# Editing a nanobody against a Thauera DUF3168 protein

Target, a DUF3168 domain-containing protein from an unclassified Thauera: MPDALSQNAIDALGVAVDSLLPDAPPAGLSRTRALDVRHVRPLGLGGYVGHHVAPEGALFGRRLNARLNLSINGGSEADARAHVHNLASHLLSLSRSELHAAGIHRMARADSSDARAILFDIDFEFIRPPATSEGVITDLILDIAPDG

Starting nanobody, numbered sequentially along the chain: QVQLVETGGGLVQTGGSLRLSCKASGRTSDISAVGWFRQAPGKERDFVAKIYLELGRITYADSVKGRFTISRDNASNMVYLLMNNLKPEDTAVYYCAARGPSTTNTTFNEEDDYWGQGTQVTVSS

Folding the sequences together gives this model.
């Protein structure tokens, strides 16, 4: 079972993917995603990637390798296939800068036997302050000057 | 769980402006994205704009690009929709919606997302 930081990284990849998708599929179609996470490993030394100054705290991260499956449901086969092609064209046209801003360092299309699905192999990096960083710095500040 | 409250609706003349507000309360750390939607009488609910909070990525429906601006205030957990150059076709109930990071449906929906009760915007000729 993945630890909490690894699960947060998996969730963050889902959000990153969603943020790069077009607003909605055409009427009558729906779009879902599934992630098959193949590998989760510490980013940097033991997961440590650096130290944040404001708010102060150690930064930890994960690197994920995953297969993204985007599935188009509903509608006719022709409508679904047309949307699959438009969606793939959109995603393949994303700039390296856009992908890196979302934490995606590689997104490569994989072959799919399902005409209603698009597959990508993704490398993703996630960095999150530790759950206690806010508590360590903030608690000390709040304890010194509590507002009654 | 998350509660959303929209404010700022009202009656305005064509060409006028309004700013809608969406205040989130509850476990707001579960929210990854906020969107604005609208529904005119007898029509399906339409996407207007959305923002992914951590990434800062914003998208708009084509019909509102250049006229509407979505923004957030990190300090107050508020998301805004500034609507300029309003037209009669913008008349609708406007809803804000919020979603968490774990949904598999990539489109905002009633089953997976949080919705406010809506605020009426009426644009007169």
């Amino acid at each position: 079972m993945p630890d909490a930081l690894s699960q947060n990284a998996i969730d963050a990849l889902g959000v990153a993917v969603d943020s790069l998708l077009p607003d909605a599929p055409p009427a009558g179609l729906s779009r879902t995603r599934a992630l098959d996470v193949r590998h989760v490993r510490p980013l940097g030394l033991g997961g440590y990637v650096g130290h944040h100054v404001a708010p102060e705290g150690a930064l930890f991260g994960r690197r994920l390798n995953a297969r993204l499956n985007l599935s188009i449901n509903g509608g006719s086969e022709a409508d679904a296939r047309a949307h699959v092609h438009n969606l793939a064209s959109h995603l393949l046209s994303l700039s390296r800068s856009e992908l890196h801003a979302a934490g995606i360092h590689r997104m490569a299309r994989a072959d799919s036997s399902d005409a209603r699905a698009i597959l990508f192999d993704i490398d993703f990096e996630f960095i999150r302050p530790p759950a206690t960083s806010e508590g360590v710095i903030t608690d000390l500040i709040l304890d010194i000057a509590p507002d009654g | 769980q998350v509660q959303l409250v929209e404010t700022g609706g009202g009656l305005v003349q064509t060409g006028g402006s309004l700013r809608l507000s969406c205040k989130a309360s509850g476990r707001t750390s579960d929210i990854s994205a906020v969107g604005w939607f609208r529904q005119a009488p007898g029509k399906e609910r339409d996407f207007v704009a959305k923002i992914y909070l951590e990434l800062g990525r914003i998208t708009y429906a084509d019909s509102v690009k250049g006229r509407f601006t979505i923004s957030r205030d990190n300090a107050s957990n508020m998301v805004y929709l500034l609507m300029n150059n309003l037209k009669p076709e913008d008349t609708a109930v406007y809803y804000c919606a919020a979603r968490g990071p774990s949904t598999t449906n990539t489109t905002f929906n009633e089953e997976d997302d949080y919705w406010g009760q809506g605020t009426q915007v009426t644009v007169s000729s």

All structures and effects on binding described here were computed, not measured.

1. The first variant combined Thr59Ser in CDR2 with Thr104Ser in CDR3. Thr59 had hydrogen-bonded to the target's Asp23, and Thr104 had paired backbone to backbone with the target's Arg33. Predicted binding was stronger than at the start, and this variant became the current lead. Both serines kept those bonds, and the binder's Pro101 gained a backbone hydrogen bond to Arg33. Shedding a methyl group may have let a loop settle better, though neither edit was tested alone.

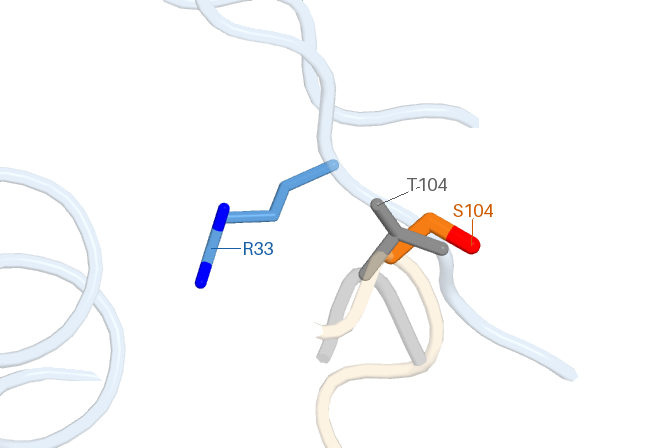
Thr104Ser beside target Arg33, with the old side chain gray, the new one orange and target residues blue. Only one of the repeated predictions is pictured each time, with dashes for its possible hydrogen bonds; the discussion ignores those that don't recur across predictions.

2. Ser102Ala and Thr103Leu changed neighboring CDR3 residues. The binder's Ser102 had hydrogen-bonded to the target's Asp11, and Thr103 had made a backbone hydrogen bond to the target's Arg33. The pair came out far behind in the prediction, with no reliable binding pose. Alanine lacks the hydroxyl that Asp11 could accept a bond from, and leucine adds bulk, so either could have been responsible.

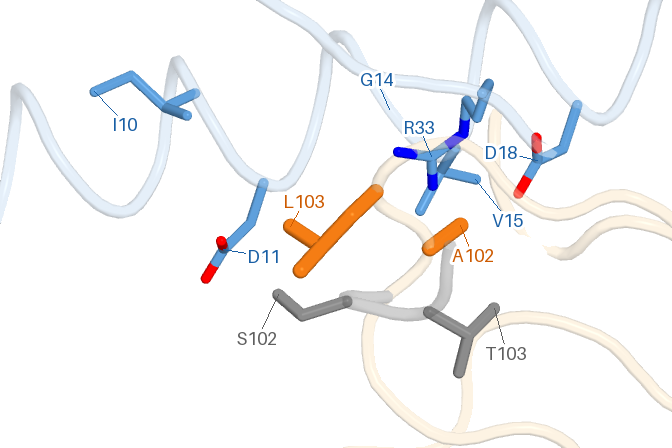
Ser102Ala and Thr103Leu, overlaid on the lead's pose, near target Asp11, Val15 and Arg33.

3. Thr106Asp altered a CDR3 residue that had nestled against the target's Leu21, Arg31, Thr32 and Arg33, hydrogen-bonding to Arg31 through both backbone and side chain. The edit was computed to be highly unfavorable, and the model could not place the binder with confidence. Despite the nearby arginines, a charged carboxylate probably suited this enclosed, partly nonpolar spot poorly.

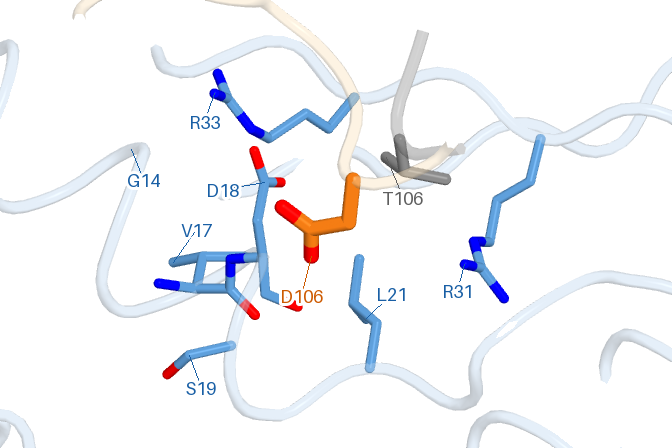
Thr106Asp, overlaid on the lead's pose, among target Asp18, Leu21, Arg31 and Arg33.

4. Next came Arg57Gln in CDR2. The arginine had lain against the target's Ser19 and Leu20, hydrogen-bonded to the Ser19 backbone and formed a salt bridge with the target's Glu98. By the model, the variant was much less likely to bind, and no convincing pose emerged. Glutamine is shorter and neutral, so it presumably could not link these two helical patches as arginine had.

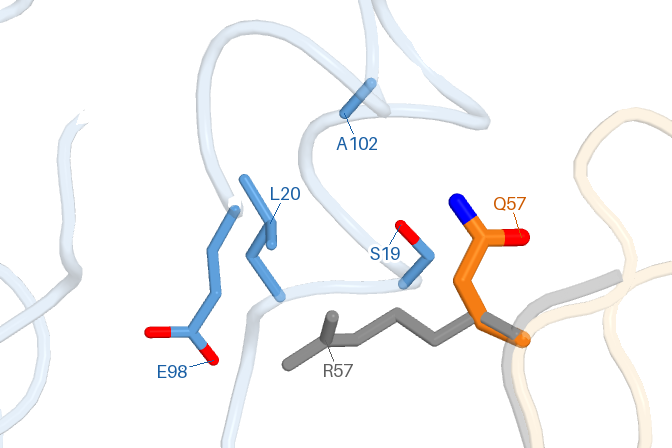
Arg57Gln, overlaid on the lead's pose, near target Ser19, Leu20 and Glu98.

5. Tyr52Phe and Glu54Asp were made together in CDR2. Tyr52 had rested on the target's Asp18 and Ser19 and hydrogen-bonded to the Asp18 backbone, while Glu54 had only grazed the target's Ile137. The variant was far inferior by the score, and its placement was uncertain. Loss of the tyrosine hydroxyl was a plausible cause, but the shorter acid at position 54 could not be excluded.

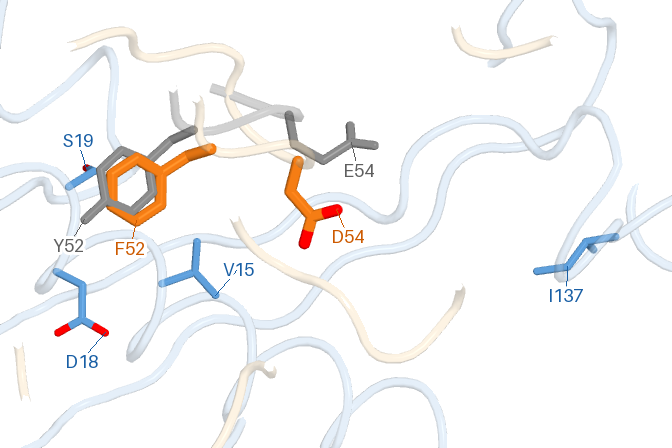
Tyr52Phe and Glu54Asp with target Val15, Asp18, Ser19 and Ile137.

6. Arg57Gln returned alongside Ser59Lys. In the current lead, Arg57 had bridged the target's Ser19 and Glu98, and Ser59 had hydrogen-bonded to the target's Asp23. Predicted binding was much weaker, without a dependable pose. Lysine might have paired with Asp23, but it did not rescue the loss of arginine. Since Arg57Gln alone had fared similarly, this said little about lysine itself.

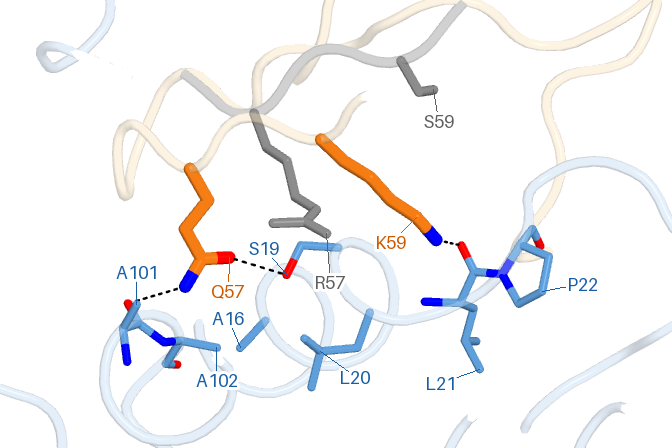
Arg57Gln and Ser59Lys near target Ser19, Leu20 and Pro22.

7. Tyr52Arg replaced the ring that had covered the target's Asp18 and Ser19. This variant fell far behind the current lead in the prediction and had no trustworthy pose. An arginine near an aspartate can look attractive, but tyrosine's hydrogen bond had gone to the backbone. A flat ring with a polar tip probably fitted the helix better than a flexible, charged chain.

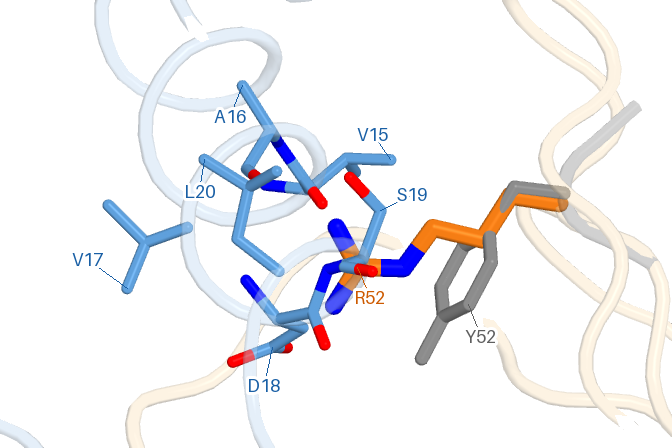
Tyr52Arg, overlaid on the lead's pose, near target Val15, Asp18 and Ser19.

8. Leu55Phe enlarged a CDR2 side chain that had lightly touched the target's Val15, Ala16, Ser19, Ala101 and Ala102. The change was computed to be very unfavorable, leaving the binder's position unresolved. These mostly small residues on two helices may have offered too little room for a rigid ring.

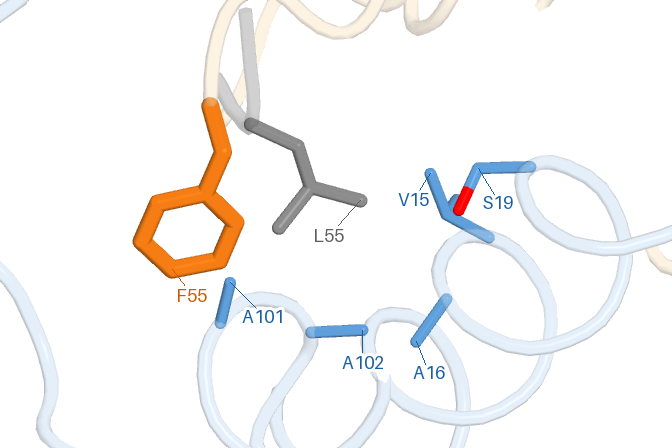
Leu55Phe, overlaid on the lead's pose, near target Val15, Ala16, Ala101 and Ala102.

9. Asn105Asp put a negative charge on a CDR3 residue that had only brushed the target's Arg31 and Thr32. The model rated the variant far less likely to bind and found no credible pose. Those faint contacts did not explain so large an effect, although repulsion from the target's nearby Asp18 was one possibility.

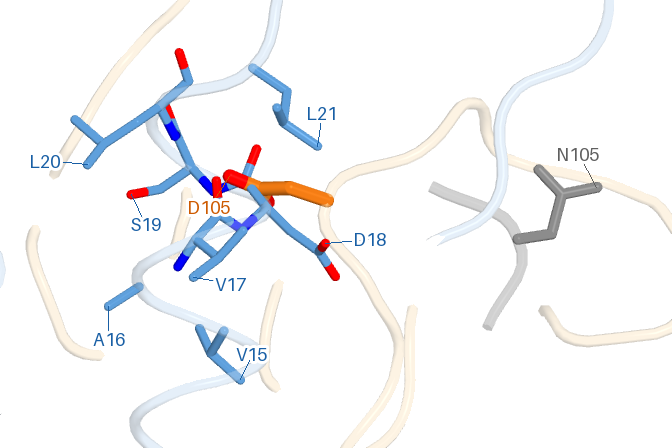
Asn105Asp, overlaid on the lead's pose, near target Asp18, Ser19 and Leu21.

10. Ser59Gly removed the side chain that had hydrogen-bonded to the target's Asp23. Predicted binding was about the same, so the current lead stayed. The pose shifted, glycine kept only a marginal contact with Asp23, and the binder's Lys50 moved against that residue. The serine's bond therefore seemed dispensable, perhaps because Lys50 compensated.

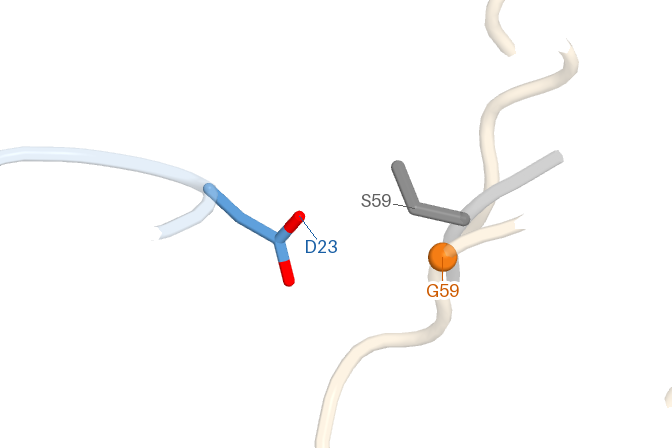
Ser59Gly beside target Asp23.

11. Thr106Leu swapped the threonine tucked between the target's Leu21 and its Arg31 to Arg33 strand for a larger, nonpolar residue. It was markedly inferior by the score, and no pose was well supported. Taken with Thr106Asp, this suggested that the site needed threonine's combination of compact shape and a neutral hydroxyl able to bond to Arg31.

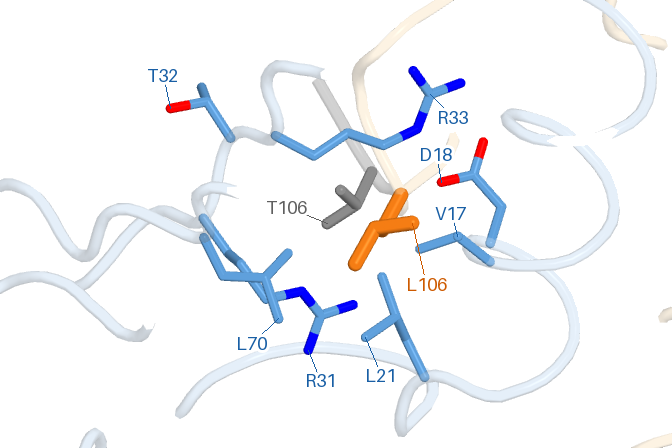
Thr106Leu, overlaid on the lead's pose, among target Leu21, Arg31, Thr32 and Leu70.

12. Thr107Tyr changed a CDR3 residue that had skimmed the target's Asp23, Ala24, Pro25 and Arg31. The variant came out ahead in the prediction and became the current lead. Tyrosine lay against the target's Ala24, Pro25, Ser30 and Arg31. Elsewhere, the binder's Thr106 gained contact with the target's Asp18, and Ser59 lost its hydrogen bond to Asp23. The ring probably covered a surface between loop and strand that threonine had been too small to fill.

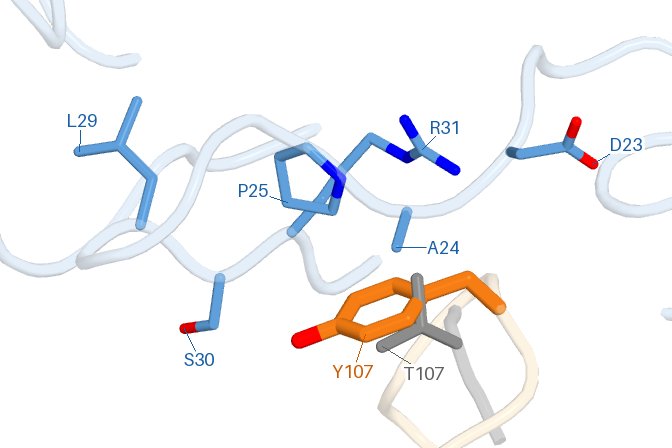
Tyr107 replacing threonine beside target Ala24, Pro25, Ser30 and Arg31.

13. Leu55Val and Gly56Ser were paired in CDR2. Leu55 now rested on the target's Ala16 and Ala102, whereas Gly56 had no consistent target contact. Predicted binding was weaker, and the edits were dropped. Valine kept Ala16 but lost Ala102, and serine found no steady partner. The binder's Pro101 and Thr103 lost their backbone bonds to the target's Arg33. Its Lys50 traded a salt bridge with Asp23 for a bond to the target's Leu21 backbone, and Thr106 gained a backbone bond to Arg31. Either valine's shorter reach or the loss of glycine's flexibility could have unsettled the fit.

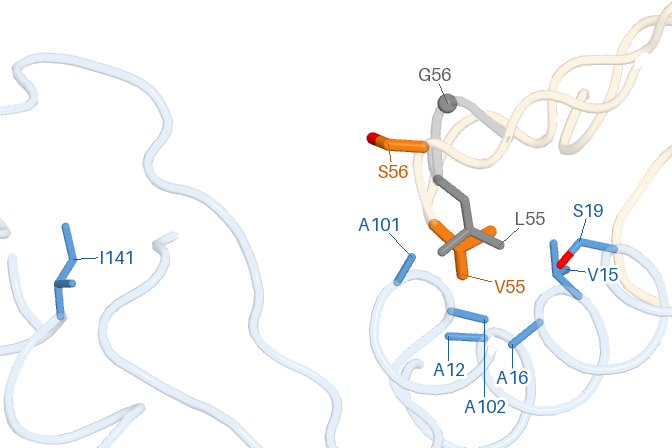
Leu55Val and Gly56Ser near target Ala16, Ala101 and Ala102.

14. Asn105Arg revisited the CDR3 asparagine, which now lay loosely near the target's Asp18, Arg31 and Thr32. The edit was computed to be favorable, and the variant became the current lead. Arginine touched those residues and the target's Ser30 only lightly, so direct contacts did not explain the gain. Longer-range attraction to Asp18 would fit both this result and the poor showing of aspartate here.

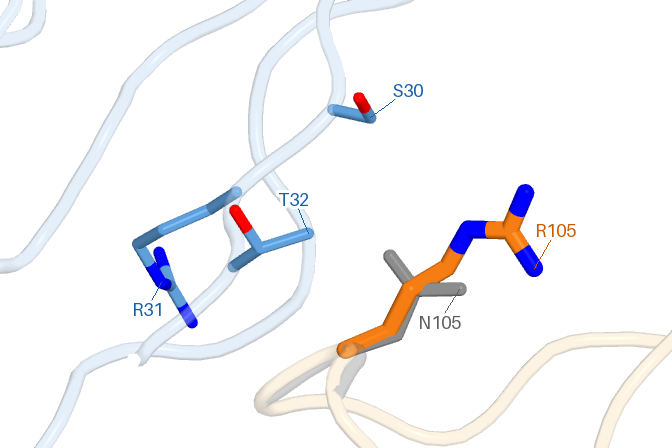
Asn105Arg near target Ser30, Arg31 and Thr32.

15. Ser32Trp in CDR1 was combined with Lys50Phe in CDR2. The binder's Ser32 had sat against the target's Val15, and Lys50 had just reached the target's Leu21, Pro22 and Asp23. By the model, this variant was much less likely to bind, and it lacked a reliable pose. Tryptophan may have crowded the helix, or phenylalanine may have removed a useful charge near Asp23.

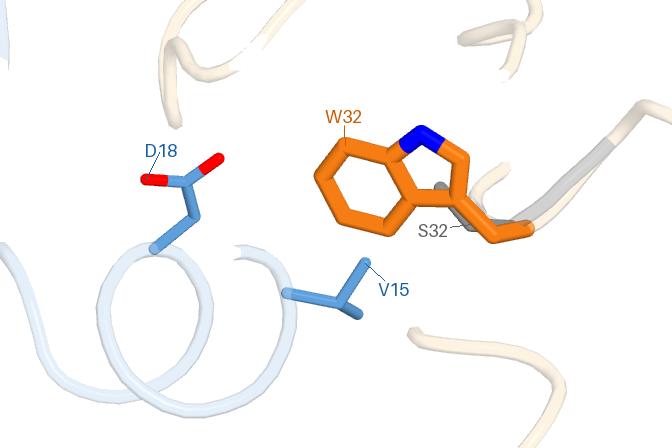
Ser32Trp, overlaid on the lead's pose, near target Val15 and Asp18.

The best design overall was variant 14, carrying Thr59Ser, Thr104Ser, Asn105Arg and Thr107Tyr. Its predicted binding was far stronger than that of the starting nanobody, and its interface was modelled with moderate confidence.

Final sequence: QVQLVETGGGLVQTGGSLRLSCKASGRTSDISAVGWFRQAPGKERDFVAKIYLELGRISYADSVKGRFTISRDNASNMVYLLMNNLKPEDTAVYYCAARGPSTSRTYFNEEDDYWGQGTQVTVSS

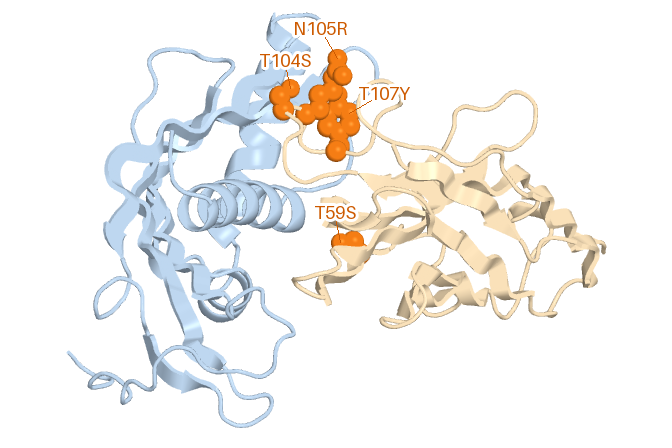
The final complex, with the target pale blue, the binder pale orange and side chains that differ from the start as orange spheres.

The predictions favored a binder that gripped two neighboring parts of the target. Along the target's Arg31 to Arg33 strand, they favored backbone hydrogen bonds from CDR3 positions 103, 104 and 106, with a compact, hydroxyl-bearing threonine at 106. A positive side chain was preferred at 105, as was an aromatic ring at 107 over the target's Ala24 and Pro25. On the target's Val15 to Leu20 helix, they favored keeping the binder's Tyr52, a medium-sized aliphatic Leu55, and Arg57 with the length and charge to reach the target's Glu98. Position 59 accepted serine or glycine.

The changes to avoid, by these predictions, were aspartate at binder position 105 or 106, leucine at 106, phenylalanine at 55, arginine at 52 and glutamine at 57. Paired edits at 32 and 50, 52 and 54, 55 and 56, and 102 and 103 were also disfavored, though the responsible partner in each pair remained unknown.